Antibody mutations against a DUF7723 domain-containing protein

The target is a DUF7723 domain-containing protein from Eubacteriales, or possibly one domain of it: MKLQDKKKIADEADMIINGYAFTKKEDKVFVVHLESFHHVAVIFHDNIIETNMDEIECQIVLDYYHKNKEFLEKNYAEVL

The starting design is an antibody Fv with a heavy chain (HC) and a light chain (LC): VH: QITLKESGPTLVKPTQTLTLTCTVSGFSVSFYSVHWIRQPPGKALEWLGVIYNLDRTDYNAAFMSRLTITKDNSKNQVVLTMNNMDPVDTATYYCARFIIEDNLFDYWGQGTLVTVSS VL: DIQMTQSPSSLSASVGDRVTITCKASQDIESYLAWYQQKPGKAPKLLIYDADDRYTGVPDRFSGSGYGTDFTFTISSLQPEDIATYFCQQLYSYPWTFGQGTKLEIK

Folding the sequences together gives this model.
Amino acid sequence: MKLQDKKKIADEADMIINGYAFTKKEDKVFVVHLESFHHVAVIFHDNIIETNMDEIECQIVLDYYHKNKEFLEKNYAEVL
Amino acid sequence: QITLKESGPTLVKPTQTLTLTCTVSGFSVSFYSVHWIRQPPGKALEWLGVIYNLDRTDYNAAFMSRLTITKDNSKNQVVLTMNNMDPVDTATYYCARFIIEDNLFDYWGQGTLVTVSS
Amino acid sequence: DIQMTQSPSSLSASVGDRVTITCKASQDIESYLAWYQQKPGKAPKLLIYDADDRYTGVPDRFSGSGYGTDFTFTISSLQPEDIATYFCQQLYSYPWTFGQGTKLEIK
């Protein structure tokens, strides 16, 4: 992943929680770990559907998502 | 050594159901998503759908009504089922492994040509 | 659906020539674009991903560039083994879509 893409991911994320950038795109939420940029997940209908994260990291990411998903909706409310 | 291989019938009649099996070796379908892509003769590739490593699926809306992708983690196999085949569905069908962190397909099967004719 | 339009549809060039193929997306796909080589009867072979990253083992003469909607694939010095069809793919949103291809021939 290019350096300019890493900065863009961080700048354009809908929320950043403990180093994880969450970006809503249509009906999916893309999650990238900002320090590594190698750990990624895709959330669809409130569940991770694809990831290279281990089970512990998945649970951490899902906890962040569920506790804070209203901020994804609030951030997108400016667009909705 | 990573391989994917498509198998199934090469000739089906219109209205019949196509079932293709992608058998993989060198990785587990429980850790990587597998996509189905087809190529009609002389035409562009068409993405059909995906089964994710965590068992969910997504389908191209154009095929969604007659397409099902399933898998068996213990056999390391992914199965494409497409109902109501038509001559326009004649194509080479590929399965391919997707690498989510790099956003790319790194390995493709060799493909299998399926002819749909009366 | 995002349409991918390639130009030209066919191309004839001499060994050693610089070859350029373009791909235009019907909407902004950022850098989520791949380039493939396909020889008759064979599966596609990934050459370029993320618009400009060369995949492992791909010779240096193959390169890509672009961002947004306009993308370029270049072979810096055409070799006899480069006879193939080349096509792009967007990986920005489902359904993922492919260009119609550019058939490259050697004069």

The HC loops meet target strands around K28, V40, I49 and E50, while the LC lies near target K2 and the helix bearing D5 and K8. Numbering is sequential along each chain, and antibody residues carry HC or LC. The structures in this ranked series of variants are computed, so every effect on binding is a prediction rather than a measurement. Each trial is compared with the working design, the best one so far.

Trial 1. Problem: HC Y52 rests against target I49 and E50, and HC N53 hydrogen-bonds to the backbone of target T51. What follows from HC Y52->W with HC N53->P? Solution: The pair is predicted to be damaging, and no reliable pose emerges. A larger ring may crowd the site, or proline may distort the CDR-H2 loop.

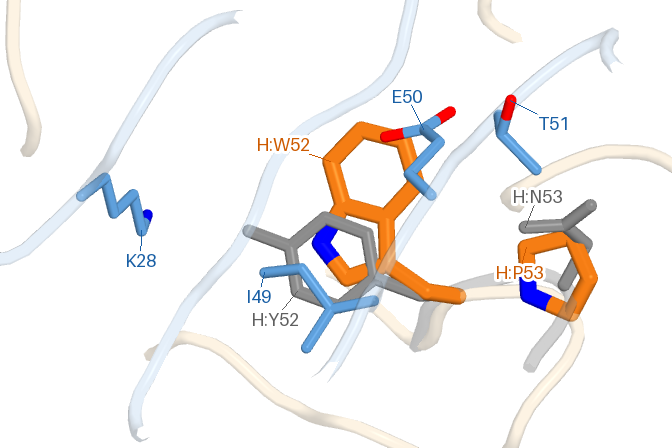
HC Y52->W and HC N53->P are overlaid on the earlier pose, with old side chains gray, new ones orange, and target K28, I49, E50 and T51 blue. Only one of the repeated predictions is pictured each time, with dashes for its possible hydrogen bonds; some don't hold up in repeat predictions, and the text doesn't count them.

Trial 2. Problem: HC F98 grazes target E50, and LC S93 grazes target E26. How do HC F98->A and LC S93->R fare? Solution: They are predicted to be damaging, leaving the antibody's placement uncertain. Such faint contacts explain little, though the phenylalanine may support CDR-H3 from within.

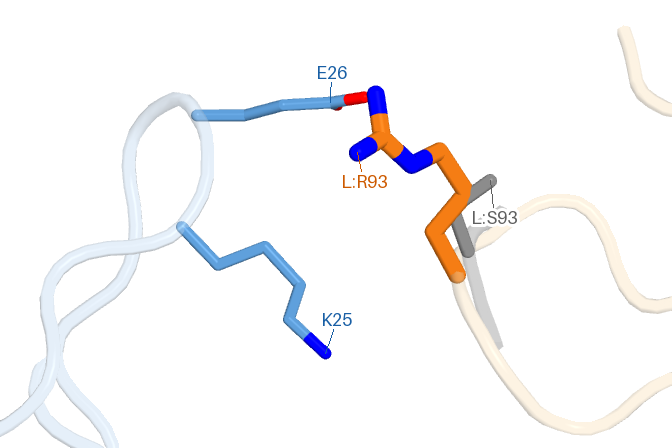
LC S93->R is overlaid on the earlier pose beside target K25 and E26.

Trial 3. Problem: HC F31, in CDR-H1, makes no consistent contact with the target. What does HC F31->S do? Solution: This mutation is predicted to be advantageous and enters the working design. Serine makes no consistent contact either, so the contacts do not explain the gain.

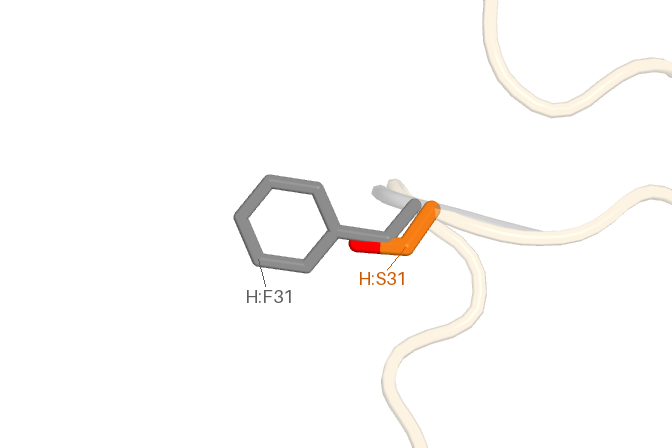
HC F31->S is shown with no target residue near enough to draw.

Trial 4. Problem: LC E30 lies against target K8 and forms a salt bridge with it, but also sits near the like charge of target E12. What about LC E30->S? Solution: It is predicted to be tolerated, with essentially no change, and is not carried forward. Serine only brushes target K8. Losing an attraction and a repulsion together may roughly cancel out.

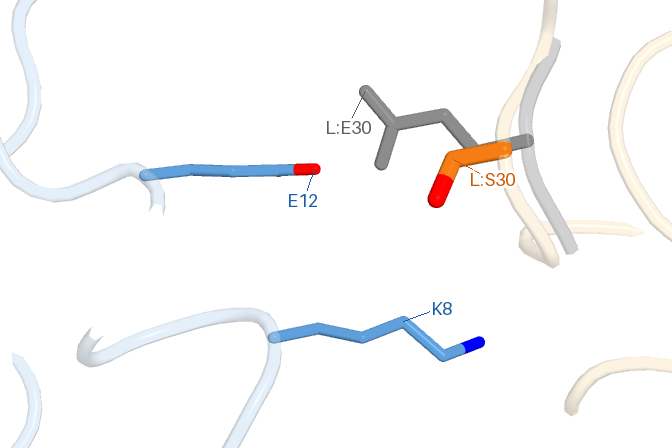
LC E30->S appears with target K8 and E12.

Trial 5. Problem: HC N53 bonds to the target T51 backbone, HC L54 leans on target I48 and I49, and HC I99 has no lasting target contact. What comes of HC N53->G, HC L54->F and HC I99->D? Solution: The set is predicted to be severely damaging, with no dependable pose. Added flexibility, bulk or charge could each be responsible.

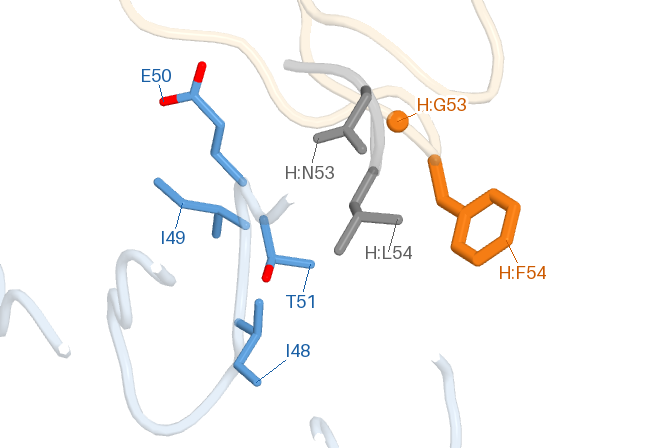
HC L54->F and HC N53->G are overlaid on the earlier pose near target I48, I49, E50 and T51.

Trial 6. Problem: HC Y52 covers target I49 and E50. LC D50 has a backbone hydrogen bond with target K2 and lies near the like-charged target D5, while LC Y94 skims target K28. How does the design respond to HC Y52->L, LC D50->E and LC Y94->D? Solution: Together they are predicted to be very damaging, and the new contacts are uncertain. Losing two aromatic rings may weaken packing, but no mutation is isolated.

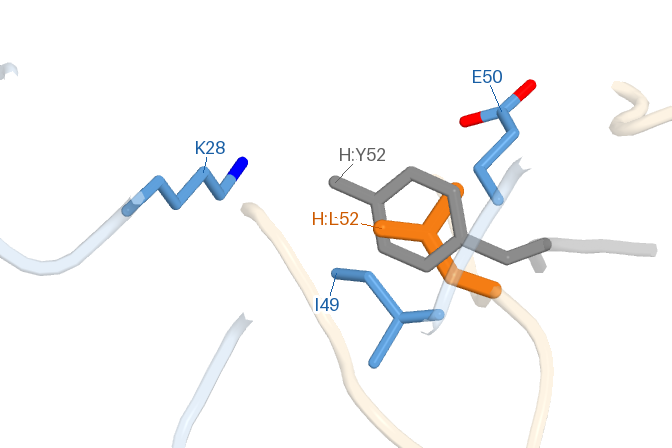
HC Y52->L is shown among target K28, I49 and E50.

Trial 7. Problem: HC E101 lightly contacts target M1, H38, V40 and N52, and LC E30 pairs with target K8. What happens with HC E101->L and LC E30->D? Solution: This combination is predicted to be strongly damaging and yields no trustworthy pose. Leucine may suit the partly polar surroundings poorly, or the shorter aspartate may place its charge less favorably.

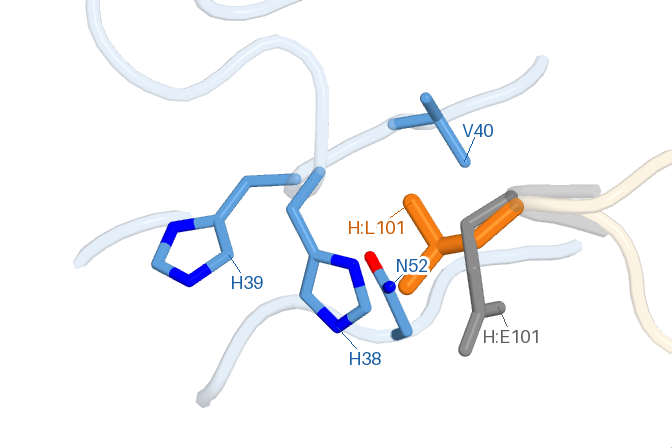
HC E101->L is overlaid on the earlier pose with target H38, H39, V40 and N52.

Trial 8. Problem: HC R56 lies against target I49, and LC D53 just reaches target K2. What is the effect of HC R56->W with LC D53->E? Solution: The pair is predicted to be highly advantageous, and both join the working design. HC W56 spreads over target F44, N47 and I49, while LC E53 still only grazes target K2. The broad ring on a largely nonpolar patch is a plausible explanation, although neither mutation is tested alone.

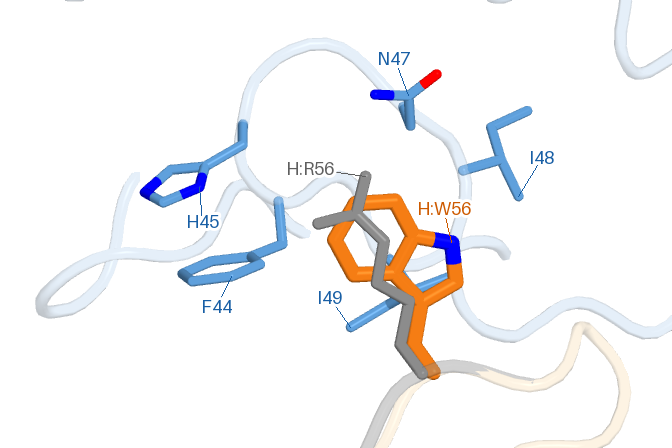
HC R56->W appears with target F44, H45, N47, I48 and I49.

Trial 9. Problem: HC S33 hydrogen-bonds to target E50. How does HC S33->D compare? Solution: Aspartate here is predicted to be severely damaging, and the complex cannot be placed reliably. Replacing a hydroxyl donor with a negative charge beside a glutamate probably turns attraction into repulsion.

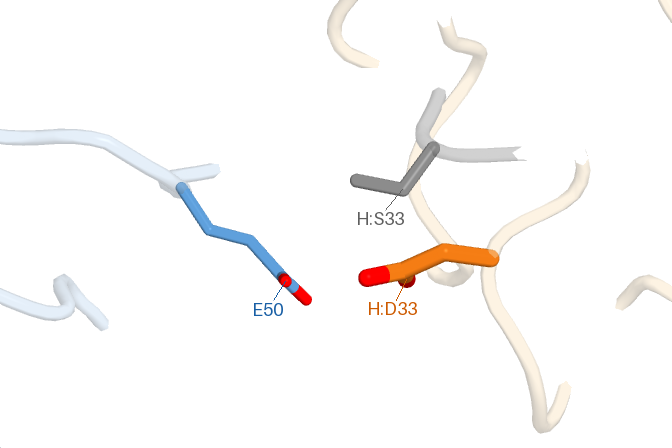
HC S33->D is shown beside target E50.

Trial 10. Problem: HC N53 bonds to target T51, HC W56 covers target F44, N47 and I49, and LC Y92 meets target K25 through packing and a backbone hydrogen bond. What do HC N53->L, HC W56->R and LC Y92->K bring? Solution: The trio is predicted to be very damaging, without a credible pose. Altered CDR-H2 packing could contribute, as could placing a lysine near target K25.

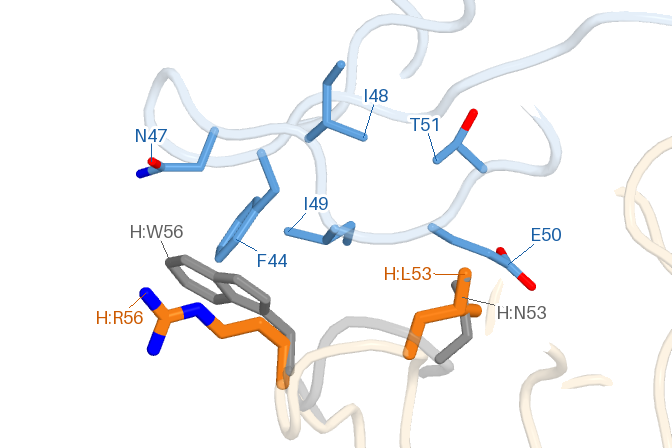
HC W56->R and HC N53->L are overlaid on the earlier pose near target F44, N47, I49 and T51.

Trial 11. Problem: In CDR-H3, HC F98 brushes target E50, and HC I100 nestles against target V40, E50 and N52. What results from HC F98->K and HC I100->H? Solution: These mutations are predicted to be strongly damaging, and the bound arrangement is unclear. Making two hydrophobic positions more polar may disturb the loop or its fit against target V40.

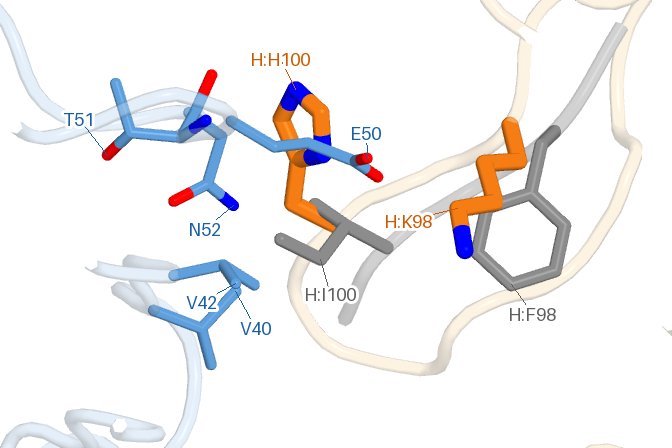
HC I100->H and HC F98->K appear with target V40, V42, E50, T51 and N52.

Trial 12. Problem: HC Y52 sits on target I49 and E50. What does HC Y52->R do alone? Solution: It is predicted to be highly damaging, with no convincing pose. Although arginine could in principle pair with target E50, it lacks tyrosine's ring and may be repelled by nearby target K28.

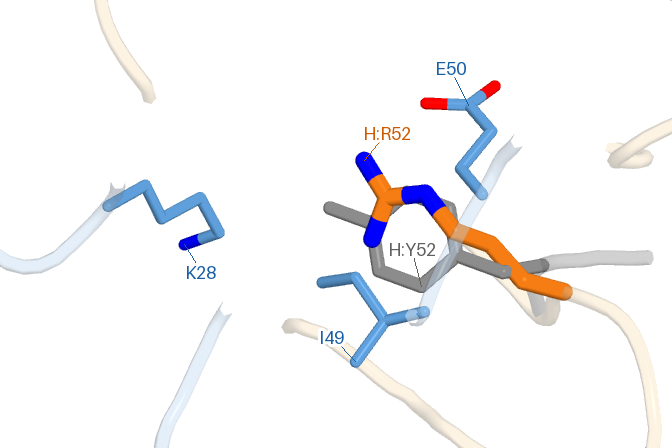
HC Y52->R is overlaid on the earlier pose among target K28, I49 and E50.

Trial 13. Problem: HC N53 hydrogen-bonds to the target T51 backbone. How does HC N53->L fare by itself? Solution: In this working design, leucine is predicted to be severely damaging, and its contacts are unresolved. Its side chain cannot make that bond, and with these neighbors the loop may be unable to compensate.

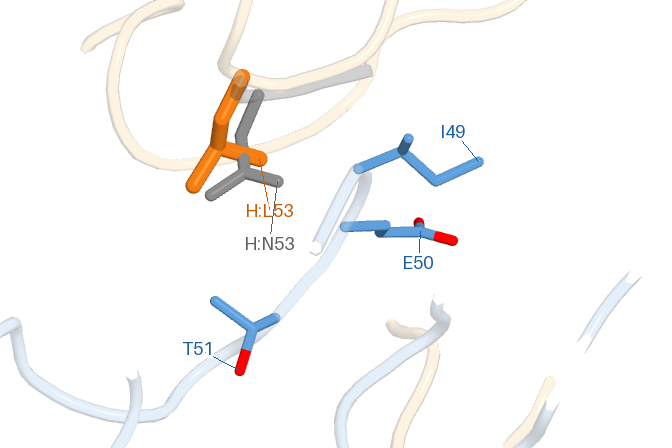
HC N53->L is overlaid on the earlier pose beside target I49, E50 and T51.

Trial 14. Problem: HC N53 bonds to target T51, and LC E30 bridges to target K8 near target E12. What follows from HC N53->T with LC E30->D? Solution: The pair is predicted to be very damaging and gives no reliable pose. Both mutations keep the general chemistry but shorten the reach, which may misplace the polar groups.

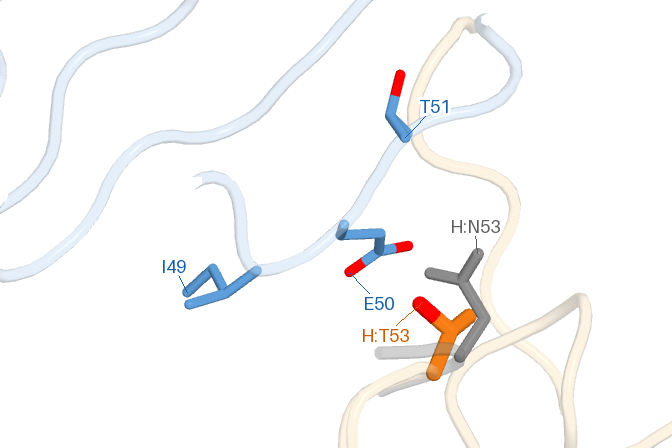
HC N53->T is shown with target I49, E50 and T51.

Trial 15. Problem: HC N53 bonds to target T51, HC W56 rests on target F44, N47 and I49, and LC E30 pairs with target K8 near target E12. What happens with HC N53->L, HC W56->N and LC E30->S? Solution: The combination is predicted to be advantageous, and all three are kept. HC L53 lies against target I49 and E50 and makes a backbone-to-backbone hydrogen bond with I49. HC N56 contacts target F44 and I49, and LC S30 hydrogen-bonds to target D5. Elsewhere, HC Y52 gains target K28, HC L54 moves from target I48 and I49 to N47, and HC I100 trades target N52 for T51. Since leucine alone is predicted to be severely damaging, its companions matter. Perhaps the smaller residue at HC 56 lets the loop resettle, though the LC mutation may also contribute.

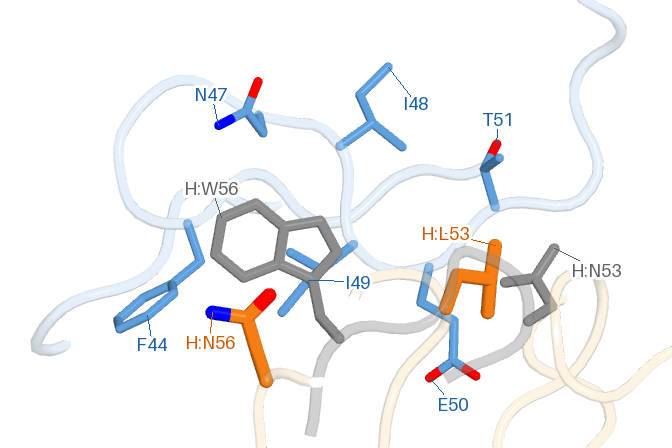
HC W56->N and HC N53->L appear with target F44, N47, I48, I49, E50 and T51.

The best design overall is that of trial 15, which combines HC F31->S, HC N53->L, HC R56->N, LC E30->S and LC D53->E. Relative to the start, this set is predicted to be highly advantageous.

Its sequence is: VH: QITLKESGPTLVKPTQTLTLTCTVSGFSVSSYSVHWIRQPPGKALEWLGVIYLLDNTDYNAAFMSRLTITKDNSKNQVVLTMNNMDPVDTATYYCARFIIEDNLFDYWGQGTLVTVSS VL: DIQMTQSPSSLSASVGDRVTITCKASQDISSYLAWYQQKPGKAPKLLIYDADERYTGVPDRFSGSGYGTDFTFTISSLQPEDIATYFCQQLYSYPWTFGQGTKLEIK

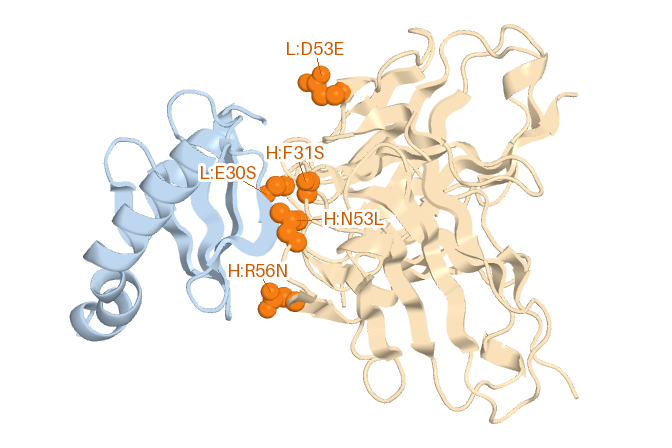
The whole final complex is shown with the target pale blue, the antibody pale orange, and side chains that differ from the start as orange spheres.

What does this target want from a binder? Along its strands, the predictions favor aromatic and aliphatic packing: HC Y52 and HC L53 over target I49 and E50, and HC I100 against target V40, E50 and T51. Polar partners complete the patch, with the small hydroxyl side chain of HC S33 bonding to target E50 and the acidic HC D58 pairing with target K28. HC 53 and HC 56 seem best chosen together. Asparagine at HC 53 fares well beside tryptophan at HC 56, whereas leucine is favored only in the variant that also has HC N56 and LC S30.

Near the target's N-terminus, the favored model surrounds target K2 with the acidic LC D50, LC D52 and LC E53. Target D5 takes hydrogen bonds from the uncharged LC S30, LC S31 and framework residue LC Y67.

The predictions argue most directly against aspartate at HC 33, arginine at HC 52 and an unaccompanied leucine at HC 53, and they prefer serine to phenylalanine at HC 31. They also discourage polar or charged replacements at HC 98 to HC 100 and aspartate at LC 30, though that evidence comes only from combined mutations.